Editing a minibinder against the copper chaperone PCu(A)C

The target is PCu(A)C from Solimonas, or possibly one domain of it: MKIAGHPILSAAALLLASSAAVAAQPASPVVENAWIRMLPGDLPAAGYFDLRNRSDASRKLVSADSPAFMMTMLHQSSEQNGQSQMQHVDDVALPAHGVVHFAPGSYHLMLMQAKNPLTVGEHIPVSLQFSDGSSVKVEFVVRPAGASGP

The starting binder has 92 residues: GTIRVTINARLSADRTRRVVVEYDEDGILRITLDDGNQLVFRIDGDESEVIRYDPDFDPGLFELAERIVEMAKLLNRADFTDFLLILAYHAQ

Computed backbone of the complex, before any changes:
């Protein structure tokens, strides 16, 4: 007794592999014009950049780190009664679709105790961490003390 | 405006001097100690000239003063302000 026919069928429908849909990620902040001012001696270096929020949600930059330095800090310059000062800040507000400038007289990264001597033209990885748990890794170019940008 | 930064310079474990650095728009750089003694320089591009030297100015601060003058010759005013603030943080 022979059993004829295998309905194959429709097995073509069974070969449709569903691909996992790629979920849209919120737009990451963009870092532009990132550079490090090298200062003489064992002085901390200063990190500068422009930070753009492409999201409808406001964010805060809450920390920065780099394997090239023992410690990094967020600092803000200010003036009171004709005197310039700077202070550590715990975070930097980044409004929805806003831009924050890390520039002389404003914010900077304080980059302390380089693990190896810095070299002009060197690219240093710096990671920026945000209040929503996201991070951005950026290459900063090392420039001599008299430089005015990357 | 006049750039003004106060530096509490630690010279040794038990010796700290307060230094006020002022740099006006005419290129006059004034370094004043907490006892009133001063060093004053005229900065003109990449050159400097001592225009006042009080003989009792603490010589333990000469290296700090030289670094300040060197950077004043090299940096624009906003960058020099940032340098002074970084120096003030480091020196204390």
């Amino acid at each position: 007794m022979k059993i004829a026919g295998h309905p194959i069928l429709s097995a073509a429908a069974l070969l449709l592999a569903s691909s996992a849909a790629v979920a849209a990620q919120p737009a990451s902040p963009v870092v532009e014009n990132a550079w490090i001012r090298m200062l003489p001696g064992d002085l901390p270096a200063a990190g500068y950049f422009d930070l753009r929020n492409r999201s409808d949600a406001s964010r805060k930059l809450v920390s920065a780190d780099s394997p090239a330095f023992m410690m990094t800090m967020l600092h803000q310059s200010s003036e009171q009664n004709g005197q310039s000062q700077m202070q550590h800040v715990d975070d930097v507000a980044l409004p929805a679709h806003g831009v924050v400038h890390f520039a002389p007289g404003s914010y900077h990264l304080m980059l302390m105790q380089a693990k190896n001597p810095l070299t002009v033209g060197e690219h240093i990885p710096v990671s920026l961490q945000f209040s929503d748990g996201s991070s951005v890794k950026v290459e900063f170019v090392v420039r001599p003390a008299g430089a005015s940008g990357p | 405006g006049t750039i003004r930064v106060t530096i509490n310079a630690r010279l040794s474990a038990d010796r700290t001097r307060r230094v006020v650095v002022e740099y006006d728009e005419d290129g006059i750089l004034r370094i004043t100690l907490d006892d009133g003694n001063q060093l004053v320089f005229r900065i003109d591009g990449d050159e400097s000239e001592v225009i006042r030297y009080d003989p009792d100015f603490d010589p333990g601060l000469f290296e700090l003063a030289e670094r300040i003058v060197e950077m004043a010759k090299l940096l624009n005013r906003a960058d020099f302000t940032d340098f002074l603030l970084i120096l003030a943080y480091h020196a204390q």

The site has a nonpolar patch formed by target Leu39, Leu43, Pro44, Met86, Met110 and Met112, with target Arg37 and Asp42 supplying charges nearby. The binder lays its second helix across this patch, pairs its first strand with the backbone of target Ser84, and meets target loops with its first helix.

Every structure and outcome here is computed, and none comes from a binding measurement. Each design is made from, and compared with, the best so far, called the parent. Edited residues always belong to the binder.

Q: Design 1 changes leucine 74 to isoleucine and tyrosine 89 to tryptophan. Leu74 rests on target Ala145 and Gly146, and Tyr89, in the second helix, on target His75, Met86, Met110 and Met112. How does it fare?

A: It scores above the start and becomes the parent. Trp89 keeps those partners and adds target Pro44, while Ile74 only grazes target Gly146. The larger ring may cover the methionine-rich patch better, though either edit could be responsible.

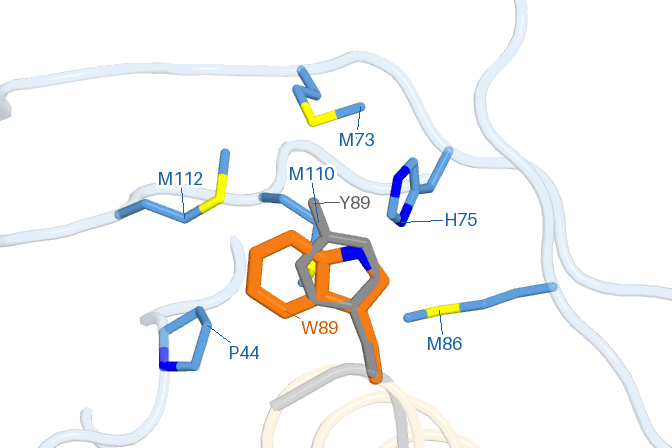
Tyrosine 89 to tryptophan, with the old side chain gray, the new one orange, and target residues including Pro44, Met86 and Met110 blue. Each close-up shows one of several predicted models, with close polar atoms joined by dashes; the description keeps to bonds found in a majority of the models.

Q: Design 2 changes isoleucine 74 to glutamate and tryptophan 89 to tyrosine. Ile74, in the first helix, grazes target Gly146, and Trp89 covers target Pro44 and the methionines. What follows?

A: It scores far below the parent and is discarded. Glu74 hydrogen-bonds to the backbone of target Gly146, but Tyr89 misses target Pro44. The smaller ring and the cost of stripping water from a carboxylate may both contribute.

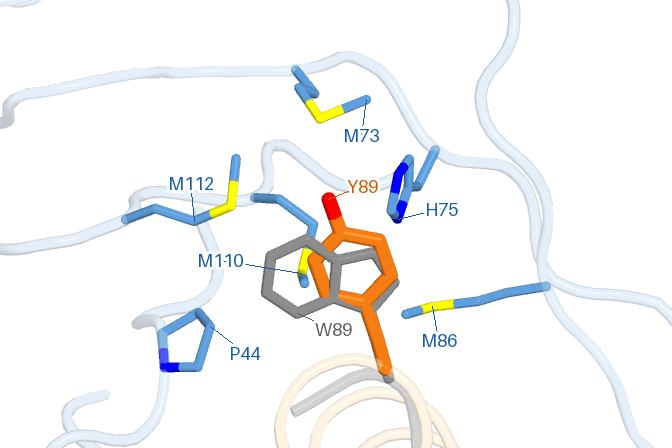
Tryptophan 89 to tyrosine, beside target Pro44, His75, Met86 and Met110.

Q: Design 3 changes arginine 67 to glycine and leucine 85 to isoleucine. Arg67 brushes target Leu43, and Leu85 lies along target Ser84, Gln85 and Met86. What is the effect?

A: The edits are expected to reduce affinity greatly, so the parent stays. Gly67 has no stable partner, while Ile85 keeps the same neighbors. The contacts explain little, but both positions are helical, and glycine and beta-branched isoleucine may make their helices less stable.

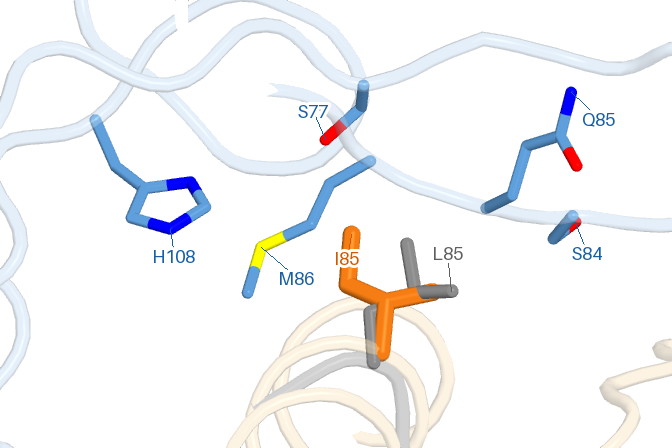
Leucine 85 to isoleucine, beside target Ser84, Gln85 and Met86.

Q: Design 4 changes aspartate 79 to asparagine, leucine 85 to aspartate and isoleucine 86 to tyrosine, all in the second helix. Asp79 forms a salt bridge with target Arg37, Leu85 lines the target strand around Gln85, and Ile86 sits against target Leu39, Pro44 and Met110. How does it compare?

A: It scores far below the parent and is dropped. The binder cannot be placed reliably, so its contacts are unknown. Losing a charge pair, burying a new charge and crowding position 86 are all plausible causes.

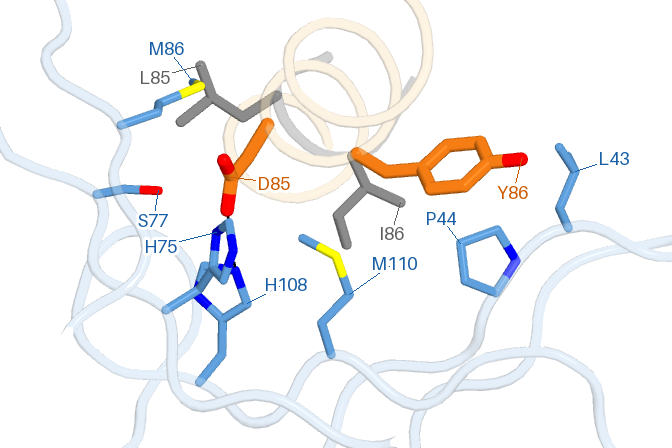
Leucine 85 to aspartate and isoleucine 86 to tyrosine, with target Pro44, Met86 and Met110.

Q: Design 5 changes phenylalanine 83 to tyrosine and isoleucine 86 to alanine. Phe83, in the second helix, touches target Leu39 and Leu43, and Ile86 meets the same patch a turn later. What happens?

A: Predicted affinity falls sharply, and the parent stands. No dependable bound arrangement emerges. Alanine may leave a hollow, and tyrosine may push a hydroxyl among the target's leucines.

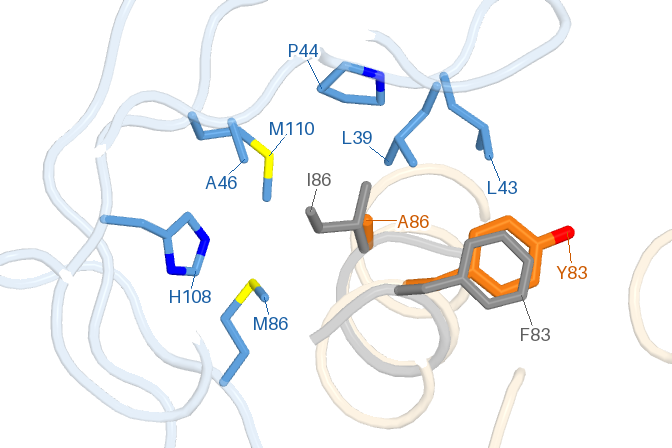
Isoleucine 86 to alanine and phenylalanine 83 to tyrosine, with target Leu39, Leu43 and Met110.

Q: Design 6 changes arginine 4 to tyrosine and tryptophan 89 to histidine. Arg4, in the first strand, touches target Gln83 and hydrogen-bonds to the backbones of target Gly82 and Ser84. Trp89 covers the target's methionines. Where does it land?

A: It lands far below the parent and is set aside. Tyr4 keeps the strand pairing but loses the bond to target Gly82, and His89 gives up target Pro44 and Met112. A smaller, more polar ring probably suits this patch less, though its share is uncertain.

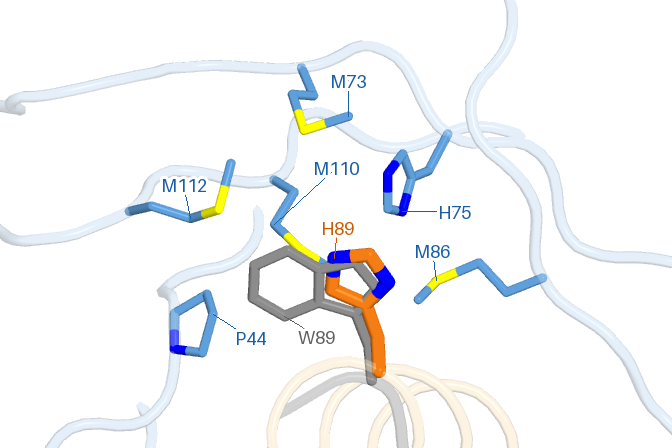
Tryptophan 89 to histidine, beside target Pro44, Met86, Met110 and Met112.

Q: Design 7 changes arginine 4 to tyrosine, leucine 75 to asparagine and phenylalanine 83 to asparagine. Arg4 bonds to target Gly82 and Ser84, loop residue Leu75 skims target Arg37, Ala145 and Gly146, and Phe83 meets the target's leucines. What results?

A: It scores below the parent, which remains. Tyr4 again lacks the bond to target Gly82. Asn75 hydrogen-bonds to the backbone of target Ala145, and Asn83 to target Arg37. However, Asn83 leaves target Leu43, and binder Met71 leaves target Pro40. The new polar contacts may only partly repay these losses.

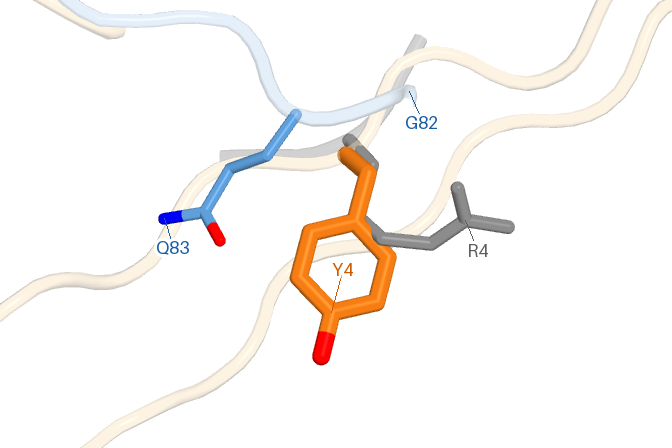
Arginine 4 to tyrosine, beside target Gly82 and Gln83.

Q: Design 8 changes valine 5 to alanine, phenylalanine 83 to leucine and leucine 85 to lysine. Val5 lightly touches target Gln83 and Ser84, Phe83 meets target Leu39 and Leu43, and Leu85 lines target Ser84 through Met86. How does it do?

A: It scores far below the parent and is rejected, with no trustworthy model of the complex. The two smaller side chains may loosen packing, while lysine brings charge to a position that was nonpolar.

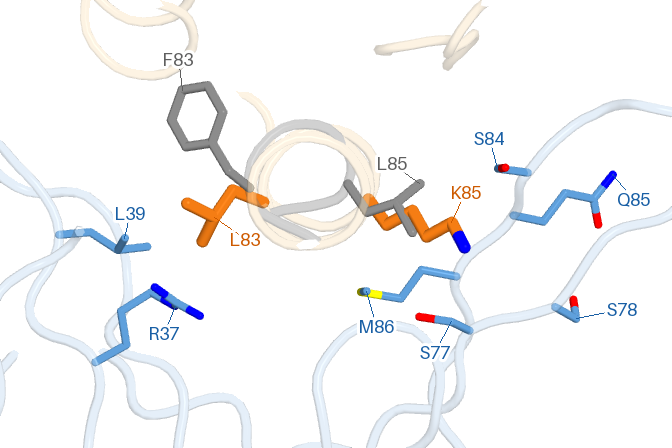
Leucine 85 to lysine and phenylalanine 83 to leucine, with target Arg37, Leu39, Gln85 and Met86.

Q: Design 9 changes arginine 4 to tyrosine and leucine 75 to lysine. Arg4 bonds to target Gly82 and Ser84, and Leu75 just reaches target Arg37, Ala145 and Gly146. What is predicted?

A: The pair is expected to reduce affinity greatly and is not kept. Tyr4 behaves as before, and Lys75 makes no lasting target contact. Repulsion from target Arg37 is possible, but the tyrosine may also contribute.

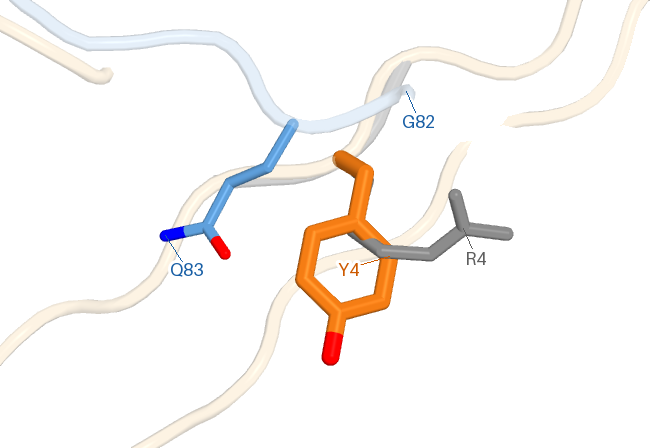
Arginine 4 to tyrosine, with target Gly82 and Gln83.

Q: Design 10 changes aspartate 79 to tyrosine, leucine 85 to phenylalanine and isoleucine 86 to phenylalanine. Asp79 pairs with target Arg37, Leu85 lines the target strand, and Ile86 contacts target Leu39, Pro44 and Met110. What do the rings do?

A: The design scores far below the parent and is dropped. Its position on the target is unresolved. The salt bridge can no longer form, and the rings may be too bulky for the helix to seat.

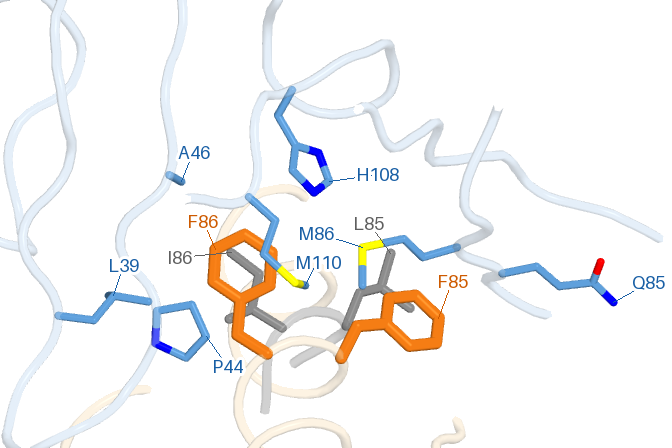
Isoleucine 86 to phenylalanine and leucine 85 to phenylalanine, with target Leu39, Pro44, Met86 and Met110.

Q: Design 11 changes threonine 6 to isoleucine and arginine 67 to methionine. Thr6, in the first strand, hydrogen-bonds to target Gln83, and Arg67, in the first helix, brushes target Leu43. What follows?

A: It scores above the parent and replaces it. Ile6 lies against target Gln83, and Met67 reaches target Pro40. Binder Asp82 gains a hydrogen bond to target Ser77, while binder Arg4 loses its bond to target Gly82, which thus seems dispensable. Added nonpolar contact from either edit may explain the gain.

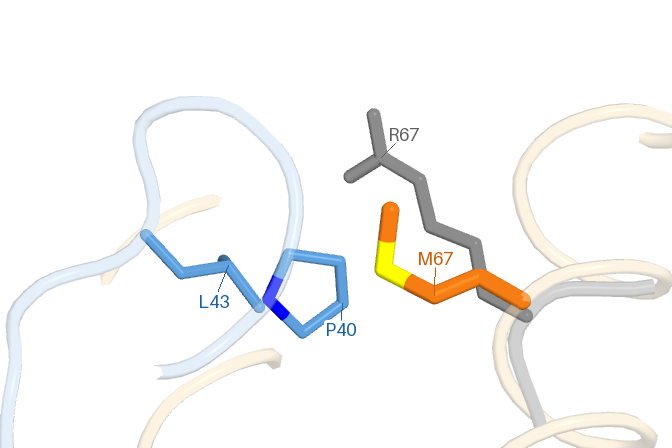
Arginine 67 to methionine, beside target Pro40 and Leu43.

Q: Design 12 changes phenylalanine 83 to tryptophan and histidine 90 to arginine. Phe83 meets the target's leucines, while His90, in the same helix, hydrogen-bonds to target Asp42 and rests on target Leu43 and Pro44. How does it compare?

A: Expected affinity drops steeply, so design 11 stays the parent. The modelled placement is too uncertain to give contacts. Tryptophan may be oversized, and arginine, although opposite in charge to target Asp42, may not reproduce histidine's compact fit.

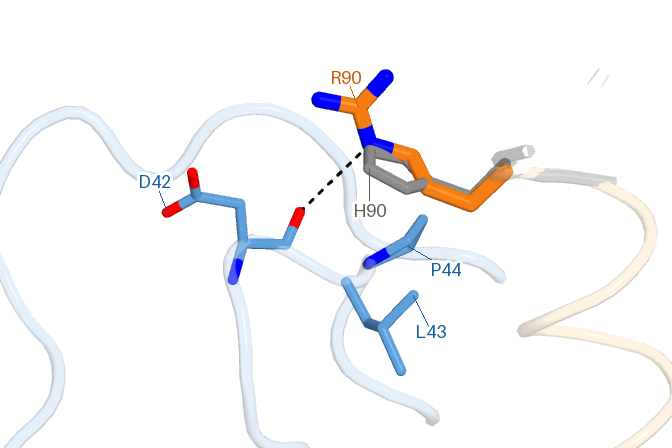
Histidine 90 to arginine, with target Asp42, Leu43 and Pro44.

Q: Design 13 changes valine 50 to glutamate, methionine 71 to glutamine and leucine 75 to methionine. Val50, in the fifth strand, has no stable target partner, Met71 rests on target Pro40, and Leu75 skims target Arg37, Ala145 and Gly146. What happens?

A: The edits are expected to enhance affinity, and this becomes the parent. Glu50 stays off the interface, Gln71 keeps target Pro40, and Met75 settles on target Ala145. Binder Ile74 now presses on target Ala145 and Gly146, and binder Asn76 hydrogen-bonds to target Ser148. A closer fit to this loop may be the reason, though no single edit can be credited.

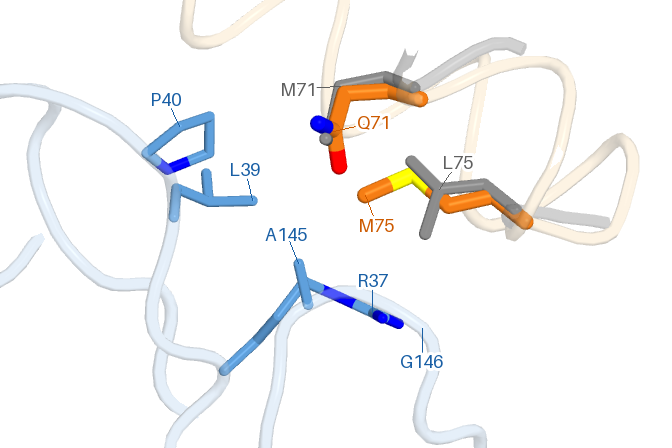
Leucine 75 to methionine and methionine 71 to glutamine, beside target Pro40, Ala145 and Gly146.

Q: Design 14 changes valine 5 to isoleucine, phenylalanine 83 to leucine and isoleucine 86 to threonine. Val5 grazes target Ser84, Phe83 touches target Leu43, and Ile86 contacts target Leu39, Pro44, His108 and Met110. What is the effect?

A: It scores far below the parent and is discarded. Ile5 still grazes target Ser84, Leu83 shifts to target Leu39, and Thr86 loses target Leu39 and His108. The backbone pairing of binder Arg4 with target Ser84 also disappears. Underfilling the patch and loosening the strand may both matter.

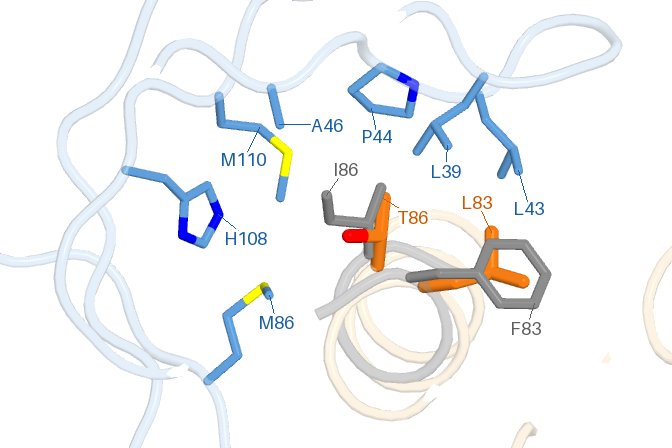
Isoleucine 86 to threonine and phenylalanine 83 to leucine, with target Leu39, Leu43, His108 and Met110.

Q: Design 15 changes alanine 13 to proline, in a loop, and tyrosine 23 to lysine, in the second strand. Neither original residue has a lasting target contact. Where does it land?

A: It scores about level with the parent, which is retained. The new residues also stay off the interface, which probably explains the tie. Binder Asn76 and Asp79 lose their hydrogen bonds to target Ser148, suggesting those matter little.

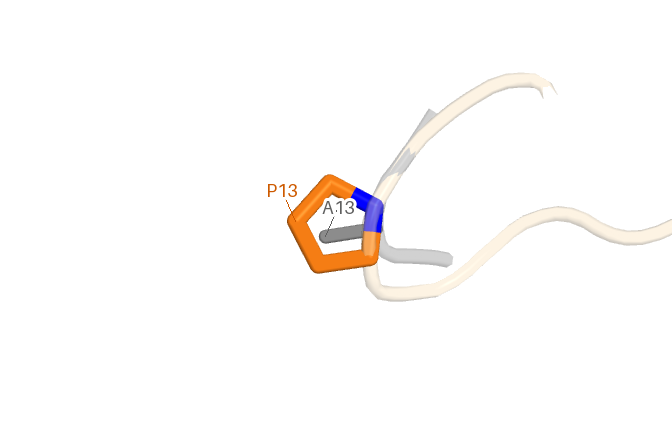
Alanine 13 to proline, with no target residue near enough to show.

Q: Design 16 changes arginine 4 to leucine and leucine 87 to serine. Arg4 pairs through its backbone with target Ser84, and Leu87, in the second helix, brushes target Leu43. What results?

A: Predicted affinity is essentially unchanged, and the parent stays. Leu4 keeps the pairing and lies against target Gly82 and Gln83, Ser87 still brushes target Leu43, and the bonds to target Ser148 lapse. A backbone bond needs no particular side chain, which may explain the tolerance.

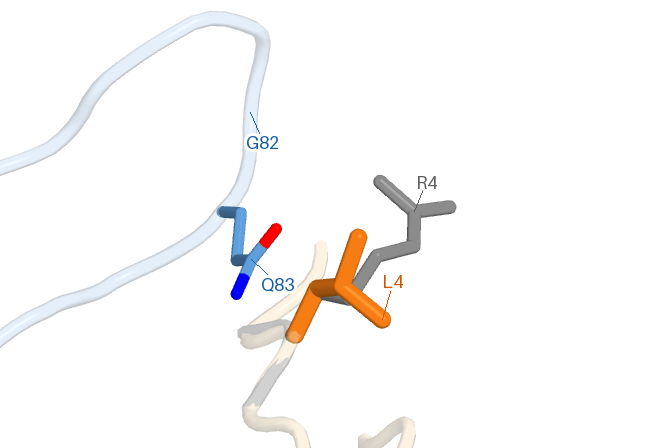
Arginine 4 to leucine, beside target Gly82 and Gln83.

The best overall is design 13, which also carries the edits of designs 1 and 11 and scores far above the start: GTIRVIINARLSADRTRRVVVEYDEDGILRITLDDGNQLVFRIDGDESEEIRYDPDFDPGLFELAEMIVEQAKIMNRADFTDFLLILAWHAQ

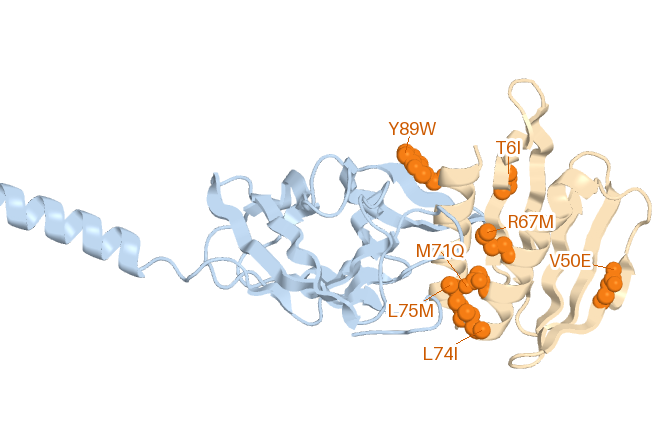
The final complex, with the target pale blue, the binder pale orange, and side chains that differ from the start as orange spheres.

The predictions favor a second helix with closely fitted nonpolar side chains: Phe83 by target Leu43, Leu85 along the target strand, Ile86 among target Leu39, Pro44 and Met110, and a broad Trp89 over the target's methionines. Polar binder residues surround them, with Asp79 meeting target Arg37, Asp82 meeting target Tyr48, Ser77 and Gly105, and His90 meeting target Asp42. Binder Asp82 is never edited, so its role rests on contacts alone.

At the edges, the predictions favor backbone pairing between binder position 4 and target Ser84, with arginine or leucine there. They also favor nonpolar binder residues: Ile6 on target Gln83, Met67 on target Pro40, and Ile74 and Met75 by target Ala145.

They disfavor designs that alter size, shape or polarity at binder positions 83, 85 and 86, shrink Trp89, replace Asp79 or His90, or carry tyrosine at 4, glycine at 67, or charge at 74 or 75. Because every design combines edits, each of these preferences is an inference.